Tuning a nanobody against a DUF2442 protein

The target is a DUF2442 domain-containing protein from Alphaproteobacteria: MFESVIKAKHIDGYKIWLTFDDGSAGEIDLTRSLKNRGGVFRPLRNMEYFKKFKIENDTLSWNNGADLAPEFLYEMLKKETKNKTNLTKHA

The starting nanobody, numbered sequentially along its chain: QVQLQESGGGLVQAGGSLRLSCAASAATISTYTVGWYRQAPGKERAAAAAAYPSGVTRAADSVKGRFTISRDNAKNTVYLQMNSLKPEDTAVYYCAARDPFYSIFDYWGQGTQVTVSS

Folding the sequences together gives this model.
Amino acid sequence: MFESVIKAKHIDGYKIWLTFDDGSAGEIDLTRSLKNRGGVFRPLRNMEYFKKFKIENDTLSWNNGADLAPEFLYEMLKKETKNKTNLTKHA
Amino acid sequence: QVQLQESGGGLVQAGGSLRLSCAASAATISTYTVGWYRQAPGKERAAAAAAYPSGVTRAADSVKGRFTISRDNAKNTVYLQMNSLKPEDTAVYYCAARDPFYSIFDYWGQGTQVTVSS
Repeated sequence: MFESVIKAKHIDGYKIWLTFDDGSAGEIDLTRSLKNRGGVFRPLRNMEYFKKFKIENDTLSWNNGADLAPEFLYEMLKKETKNKTNLTKHA
Repeated sequence: QVQLQESGGGLVQAGGSLRLSCAASAATISTYTVGWYRQAPGKERAAAAAAYPSGVTRAADSVKGRFTISRDNAKNTVYLQMNSLKPEDTAVYYCAARDPFYSIFDYWGQGTQVTVSS
């Protein structure tokens, strides 16, 4: 589509550092995204399985076929970056 | 399963306007990413515009400022308003939808022909 993930690195828990092809990069937290998700997403509640993500088809993917739409990840990144900028601007 | 039906295609003179509709049935698409793709003769299918569940919209550089995608959740329908049409906009236009928890577009319409004459 329009957004493409090119790099991903595990930080802690369900937090991942993402880099997109437009140069946008930052931390996202997938805790709420995975809550109450079943099917191919259920194994992602196991941290060892969650950590075995890869970049496939321009987005986060796991070997069991679970993946996340890149526009969803991009919007989460932008929201998280804006929130941190607002909080740290007045520190 | 979501079913998508495009309408509004046809023949139009350059500089004219068309409005494409993508009506969804069998499931609500308000939480889906909906995209308009187009395929010109001899070319690969390419994204023209997208509407995200958040309300954010995207458009390809080649149509930016001329095409506007919009969503009417009450009618379970997505529109593509195409203004200032050019002969190079001639293509089959497809509506597609995906759940944001999946990277693959699972639902596609049959396509509608848009032909722009000079």

Every structure and binding effect below is a computer prediction, not a measurement.

1. Do Y52→R and R98→K loosen the binder's hold? Binder Y52, in CDR2, hydrogen-bonds to target E3 and rests against E71 and E75, while R98, in CDR3, forms a salt bridge with target E71. Yes, the predicted hold is far weaker, and the mutant has no reliable placement. Losing the aromatic ring may cost more than a positive charge gains among these glutamates, though the changes are not tested separately.

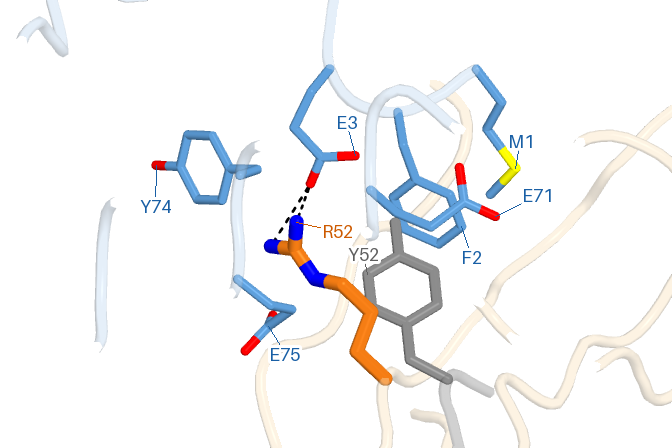
Y52→R near target E3, E71 and E75, with the old side chain gray, the new one orange and target residues blue. In every panel, a dashed line is a polar contact in that particular model; the text goes by what most predictions agree on, which may be fewer bonds.

2. What does R58→S do to binding strength, given that this CDR2 arginine lies against target F2 and pairs with E3? Predicted strength falls sharply, and no convincing complex emerges. Serine is short and uncharged, so it probably replaces neither the packing nor the salt bridge.

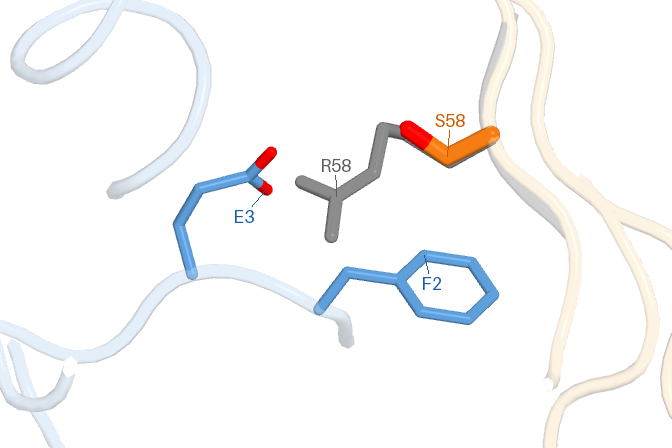
R58→S, overlaid on the current lead's pose, beside target F2 and E3.

3. Is the target bound more firmly with A50→P and F101→W? In CDR2, A50 touches target M1 and F2; in CDR3, F101 nestles among target S33, R37, F41, L68 and F72. No, it is predicted to be bound far less firmly, with no dependable pose. Proline could distort the backbone, or tryptophan could overfill the pocket.

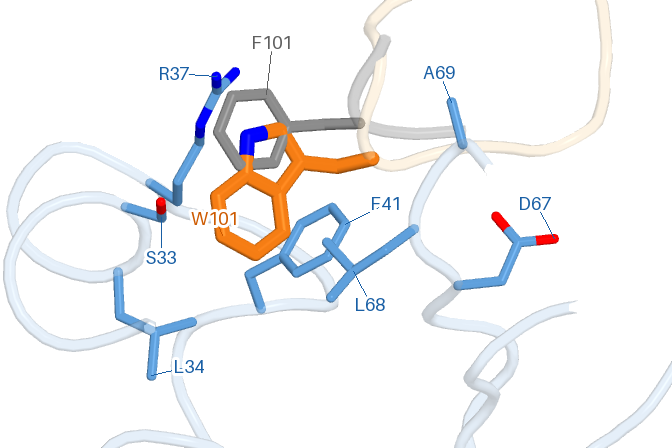
F101→W among target S33, R37, F41 and L68.

4. Do Y102→E and S103→G, both in CDR3, impair binding? Y102 leans on target F41, and S103 hydrogen-bonds to target D67. No, predicted binding is about the same, and the starting design stays the lead. The new residues only graze those partners, but binder I104 gains a backbone hydrogen bond to target D67, which may offset the losses.

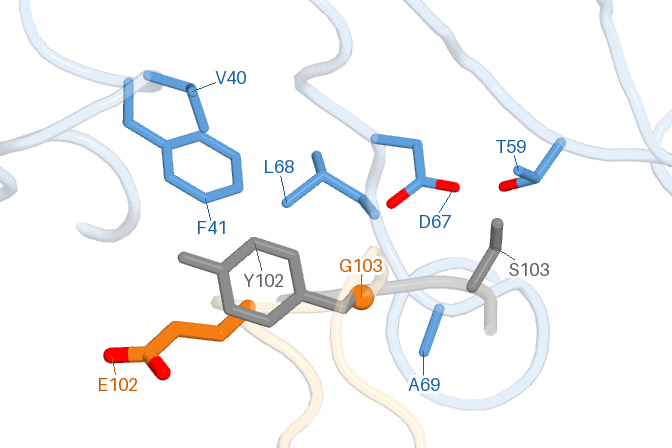
Y102→E and S103→G near target F41 and D67.

5. Do R58→H and F105→L weaken the grip? R58 meets target F2 and E3, and F105, in CDR3, rests on target M1. Yes, the modelled grip weakens. Histidine keeps the F2 contact without the E3 salt bridge, and neither L105 nor binder A50 now packs against M1. A looser fit around the start of the target chain is a plausible cause.

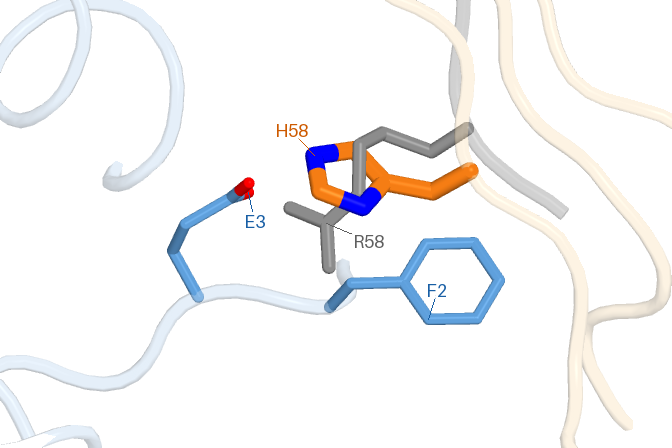
R58→H beside target F2 and E3.

6. How does binding respond to R98→K and F101→G, which replace the partner of target E71 and the ring between target F41 and F72? Computed strength drops steeply, leaving the binder's position uncertain. Glycine would empty a largely hydrophobic pocket and make the loop floppier, a likely explanation that this pair cannot isolate.

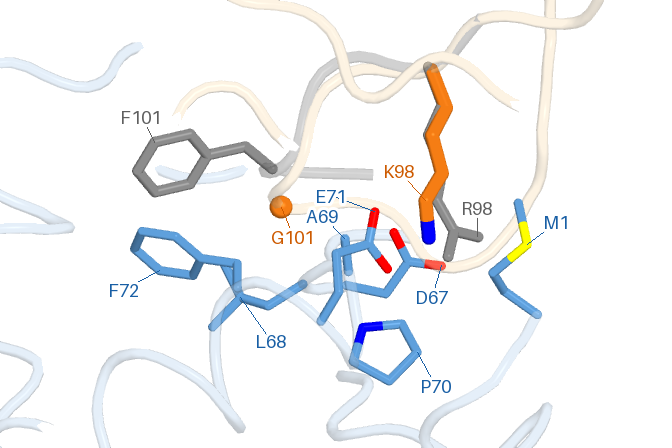
F101→G and R98→K, overlaid on the current lead's pose, near target L68, E71 and F72.

7. Does Y102→K, replacing the ring that lies on target F41, hold the target more firmly than the current lead does? Yes, the predicted hold is firmer, and this mutant becomes the lead. K102 only brushes target D67, L68 and A69, while binder R98 gains contact with target P70. A positive charge near acidic D67 may help, but such light contacts do not fully explain the gain.

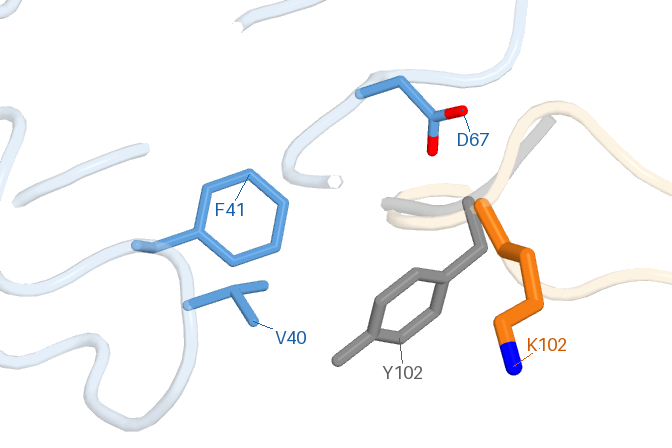
Y102→K near target V40, F41 and D67.

8. Do R98→K and S103→K reduce the hold? R98 now touches target A69 and P70 besides pairing with E71, and S103 hydrogen-bonds to target D67. No, the computed hold becomes firmer, and both changes carry forward. K98 keeps the salt bridge. K103 lies along target N57, T59 and D67, hydrogen-bonding to the N57 backbone and pairing its own backbone with that of D67. Binder D99 gains a salt bridge to target R37, and K102 settles on target F41. Binder F101 takes over from P100 in bonding to the target A69 backbone, while T33 loses its bond to target E71. Lysine's longer reach at 103 may help reseat the loop, though the credit belongs to the pair.

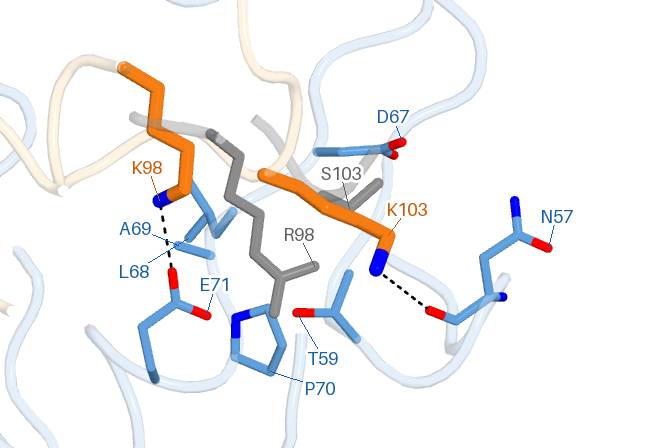
S103→K and R98→K near target N57, T59, D67 and E71.

9. Is binding impaired by D99→N and F105→Y, at the CDR3 residues that pair with target R37 and touch target M1? Yes, predicted binding suffers. Neutral N99 hardly reaches R37, Y105 finds no lasting contact, and binder K103 loses its hydrogen bonds to target N57 and D67 while picking up contact with P70. The lost charge pair or the added hydroxyl could be unsettling the loop.

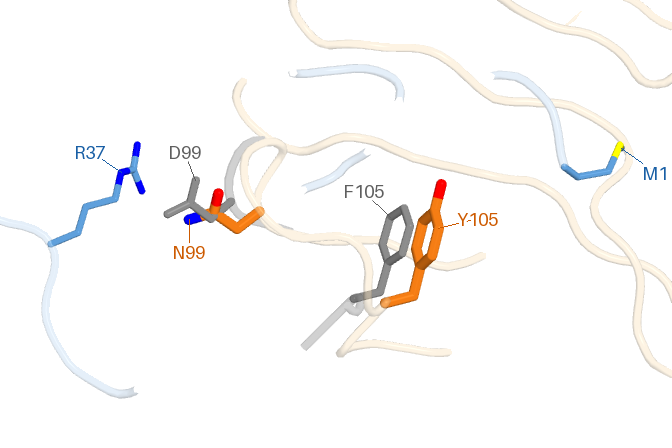
F105→Y and D99→N near target M1 and R37.

10. What is the impact of T33→R and S54→N? T33, in CDR1, now just skims target M1 and E71, while S54, in CDR2, hydrogen-bonds to target E75. Predicted binding strength decreases greatly, with no trustworthy pose to inspect. Both replacements are larger, so crowding is one possibility.

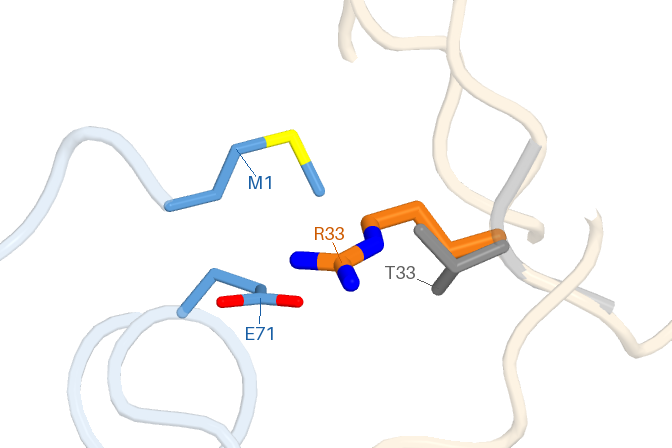
T33→R, overlaid on the current lead's pose, beside target M1 and E71.

11. Do R58→Y and F101→S give a firmer hold than the arginine at target F2 and E3 and the phenylalanine between target F41 and F72? No, the expected hold is far weaker, and the binder cannot be placed with confidence. Tyrosine cannot form the salt bridge and serine is too small to fill the pocket, so both patches probably suffer.

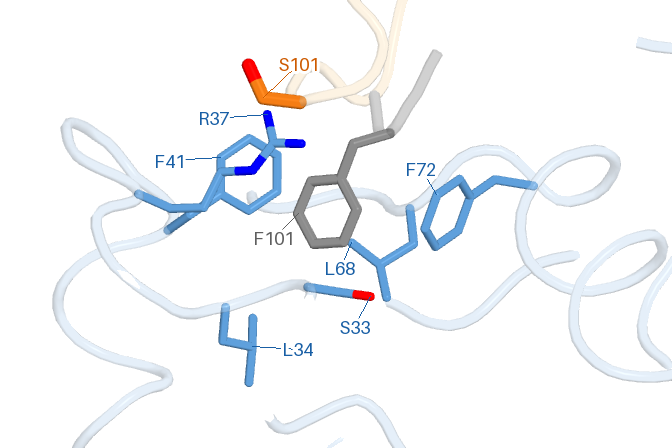
F101→S, overlaid on the current lead's pose, among target S33, R37, F41, L68 and F72.

12. Do S54→H and V56→Y harm binding? Both sit in CDR2 by target E75, which S54 hydrogen-bonds to and V56 lightly touches. Yes, modelled binding is much worse. H54 has no stable partner, and Y56 merely grazes E75. Binder Y52 also stops packing against target E3, and K103 gains contact with target P70 but loses its backbone bond to D67. This edge may be too tight for the added rings.

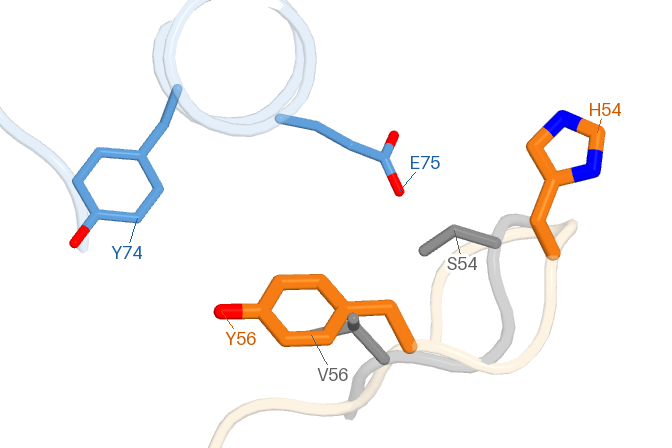
V56→Y and S54→H near target Y74 and E75.

13. Does the hold slacken with K102→L and I104→K in CDR3, where K102 rests on target F41 and I104 makes no consistent contact? No, it is predicted to tighten, and both changes join the lead. L102 stays against F41, K104 has no regular partner either, and binder K103 loses its backbone bond to target D67. The contacts alone do not explain the gain. Leucine may suit the nonpolar ring, while K104 preserves the loop's charge near an acidic surface.

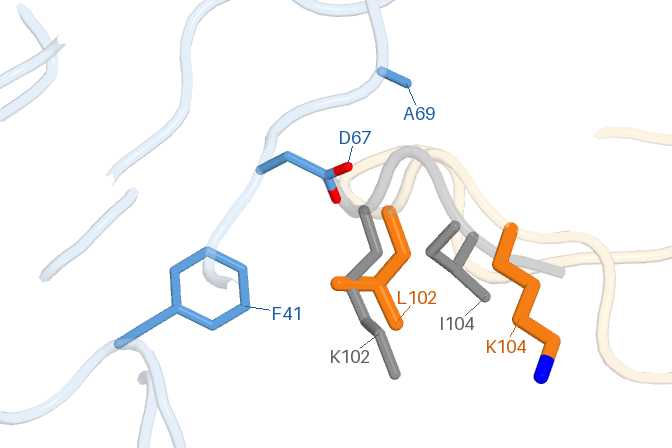
K102→L and I104→K near target F41, D67 and A69.

14. What happens to binding strength with F101→Q and K103→N, which replace the pocket-filling ring and the lysine spanning target N57 and D67? The computed strength falls a long way. Q101 hydrogen-bonds to target R37 and still meets F72, but gives up S33, F41 and L68. N103 bonds to target D67 instead of N57, and binder Y52 slips off target E75. The new polar contacts apparently cannot repay the lost packing and reach.

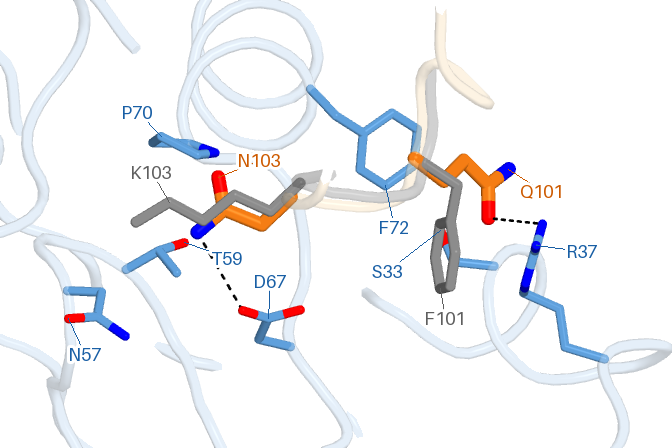
F101→Q and K103→N near target R37, N57, D67 and F72.

15. Is the target held more firmly after R58→K and L102→R, where the old residues meet target F2 and E3, and target F41, respectively? No, the prediction is a far looser hold. Yet K58 keeps both the packing and the salt bridge, and R102 still lies on F41. The contacts offer no explanation, and neither change can be blamed alone.

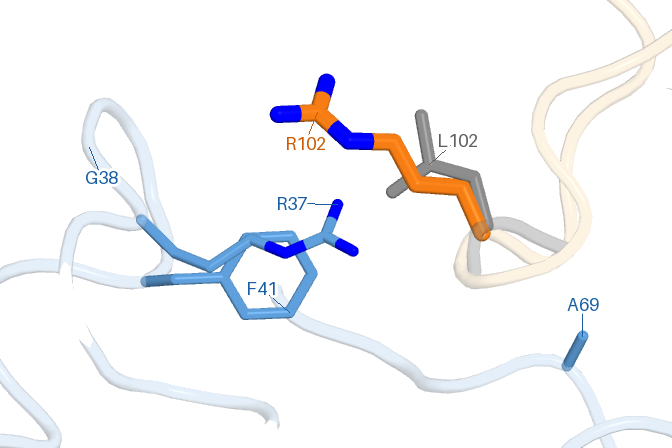
L102→R near target R37, G38, F41 and A69.

16. Does V56→T, at the CDR2 valine that brushes target E75, impair binding? No, predicted binding is essentially intact, and the current lead stands. Threonine is about the size of valine and adds a hydrogen bond to E75, which may simply replace one made with water.

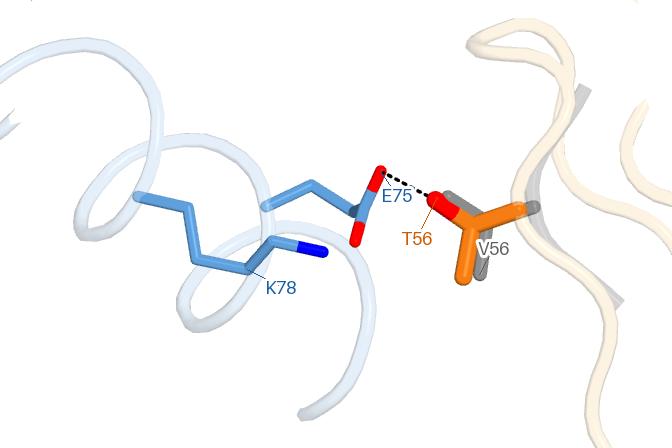
V56→T beside target E75 and K78.

The best design is mutant 13, which carries R98→K, Y102→L, S103→K and I104→K relative to the start. Its interface is modelled with confidence, and it is predicted to bind far better than the starting nanobody: QVQLQESGGGLVQAGGSLRLSCAASAATISTYTVGWYRQAPGKERAAAAAAYPSGVTRAADSVKGRFTISRDNAKNTVYLQMNSLKPEDTAVYYCAAKDPFLKKFDYWGQGTQVTVSS

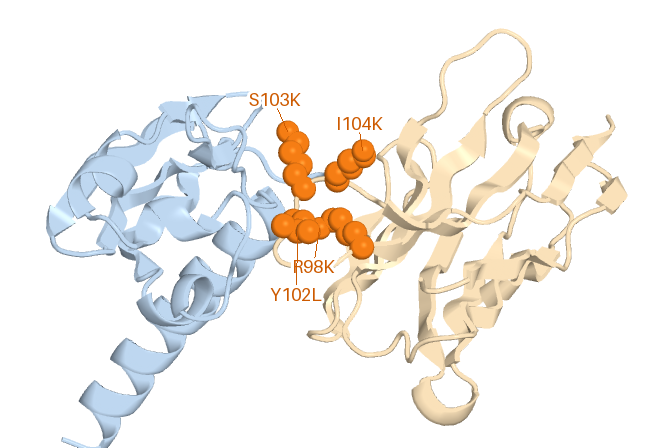
The final complex, with the target pale blue, the binder pale orange and the side chains that differ from the start as orange spheres.

The predictions favor a binder that covers the target's nonpolar patches and pairs with the charges around them. In CDR2, that means arginine at 58 for target F2 and E3, tyrosine at 52 for target E3, E71 and E75, and a small hydrogen-bond donor, serine, at 54. Valine and threonine serve about equally at 56. Binder A47, A50 and F105 supply nonpolar cover around target M1 and F2.

In CDR3, they favor phenylalanine at 101, in the pocket lined by target F41, L68 and F72. Around it belong a positive residue at 98 for target E71, aspartate at 99 for target R37, and lysine at 103 for target N57 and D67. Position 102 is more permissive, with leucine doing best in company with lysine at 104.

The clearest thing to avoid is trimming binder R58 to serine. Paired changes also warn, less directly, against other replacements at 58, any replacement of F101, added bulk at 33, 54 and 56, and disturbing D99 or F105.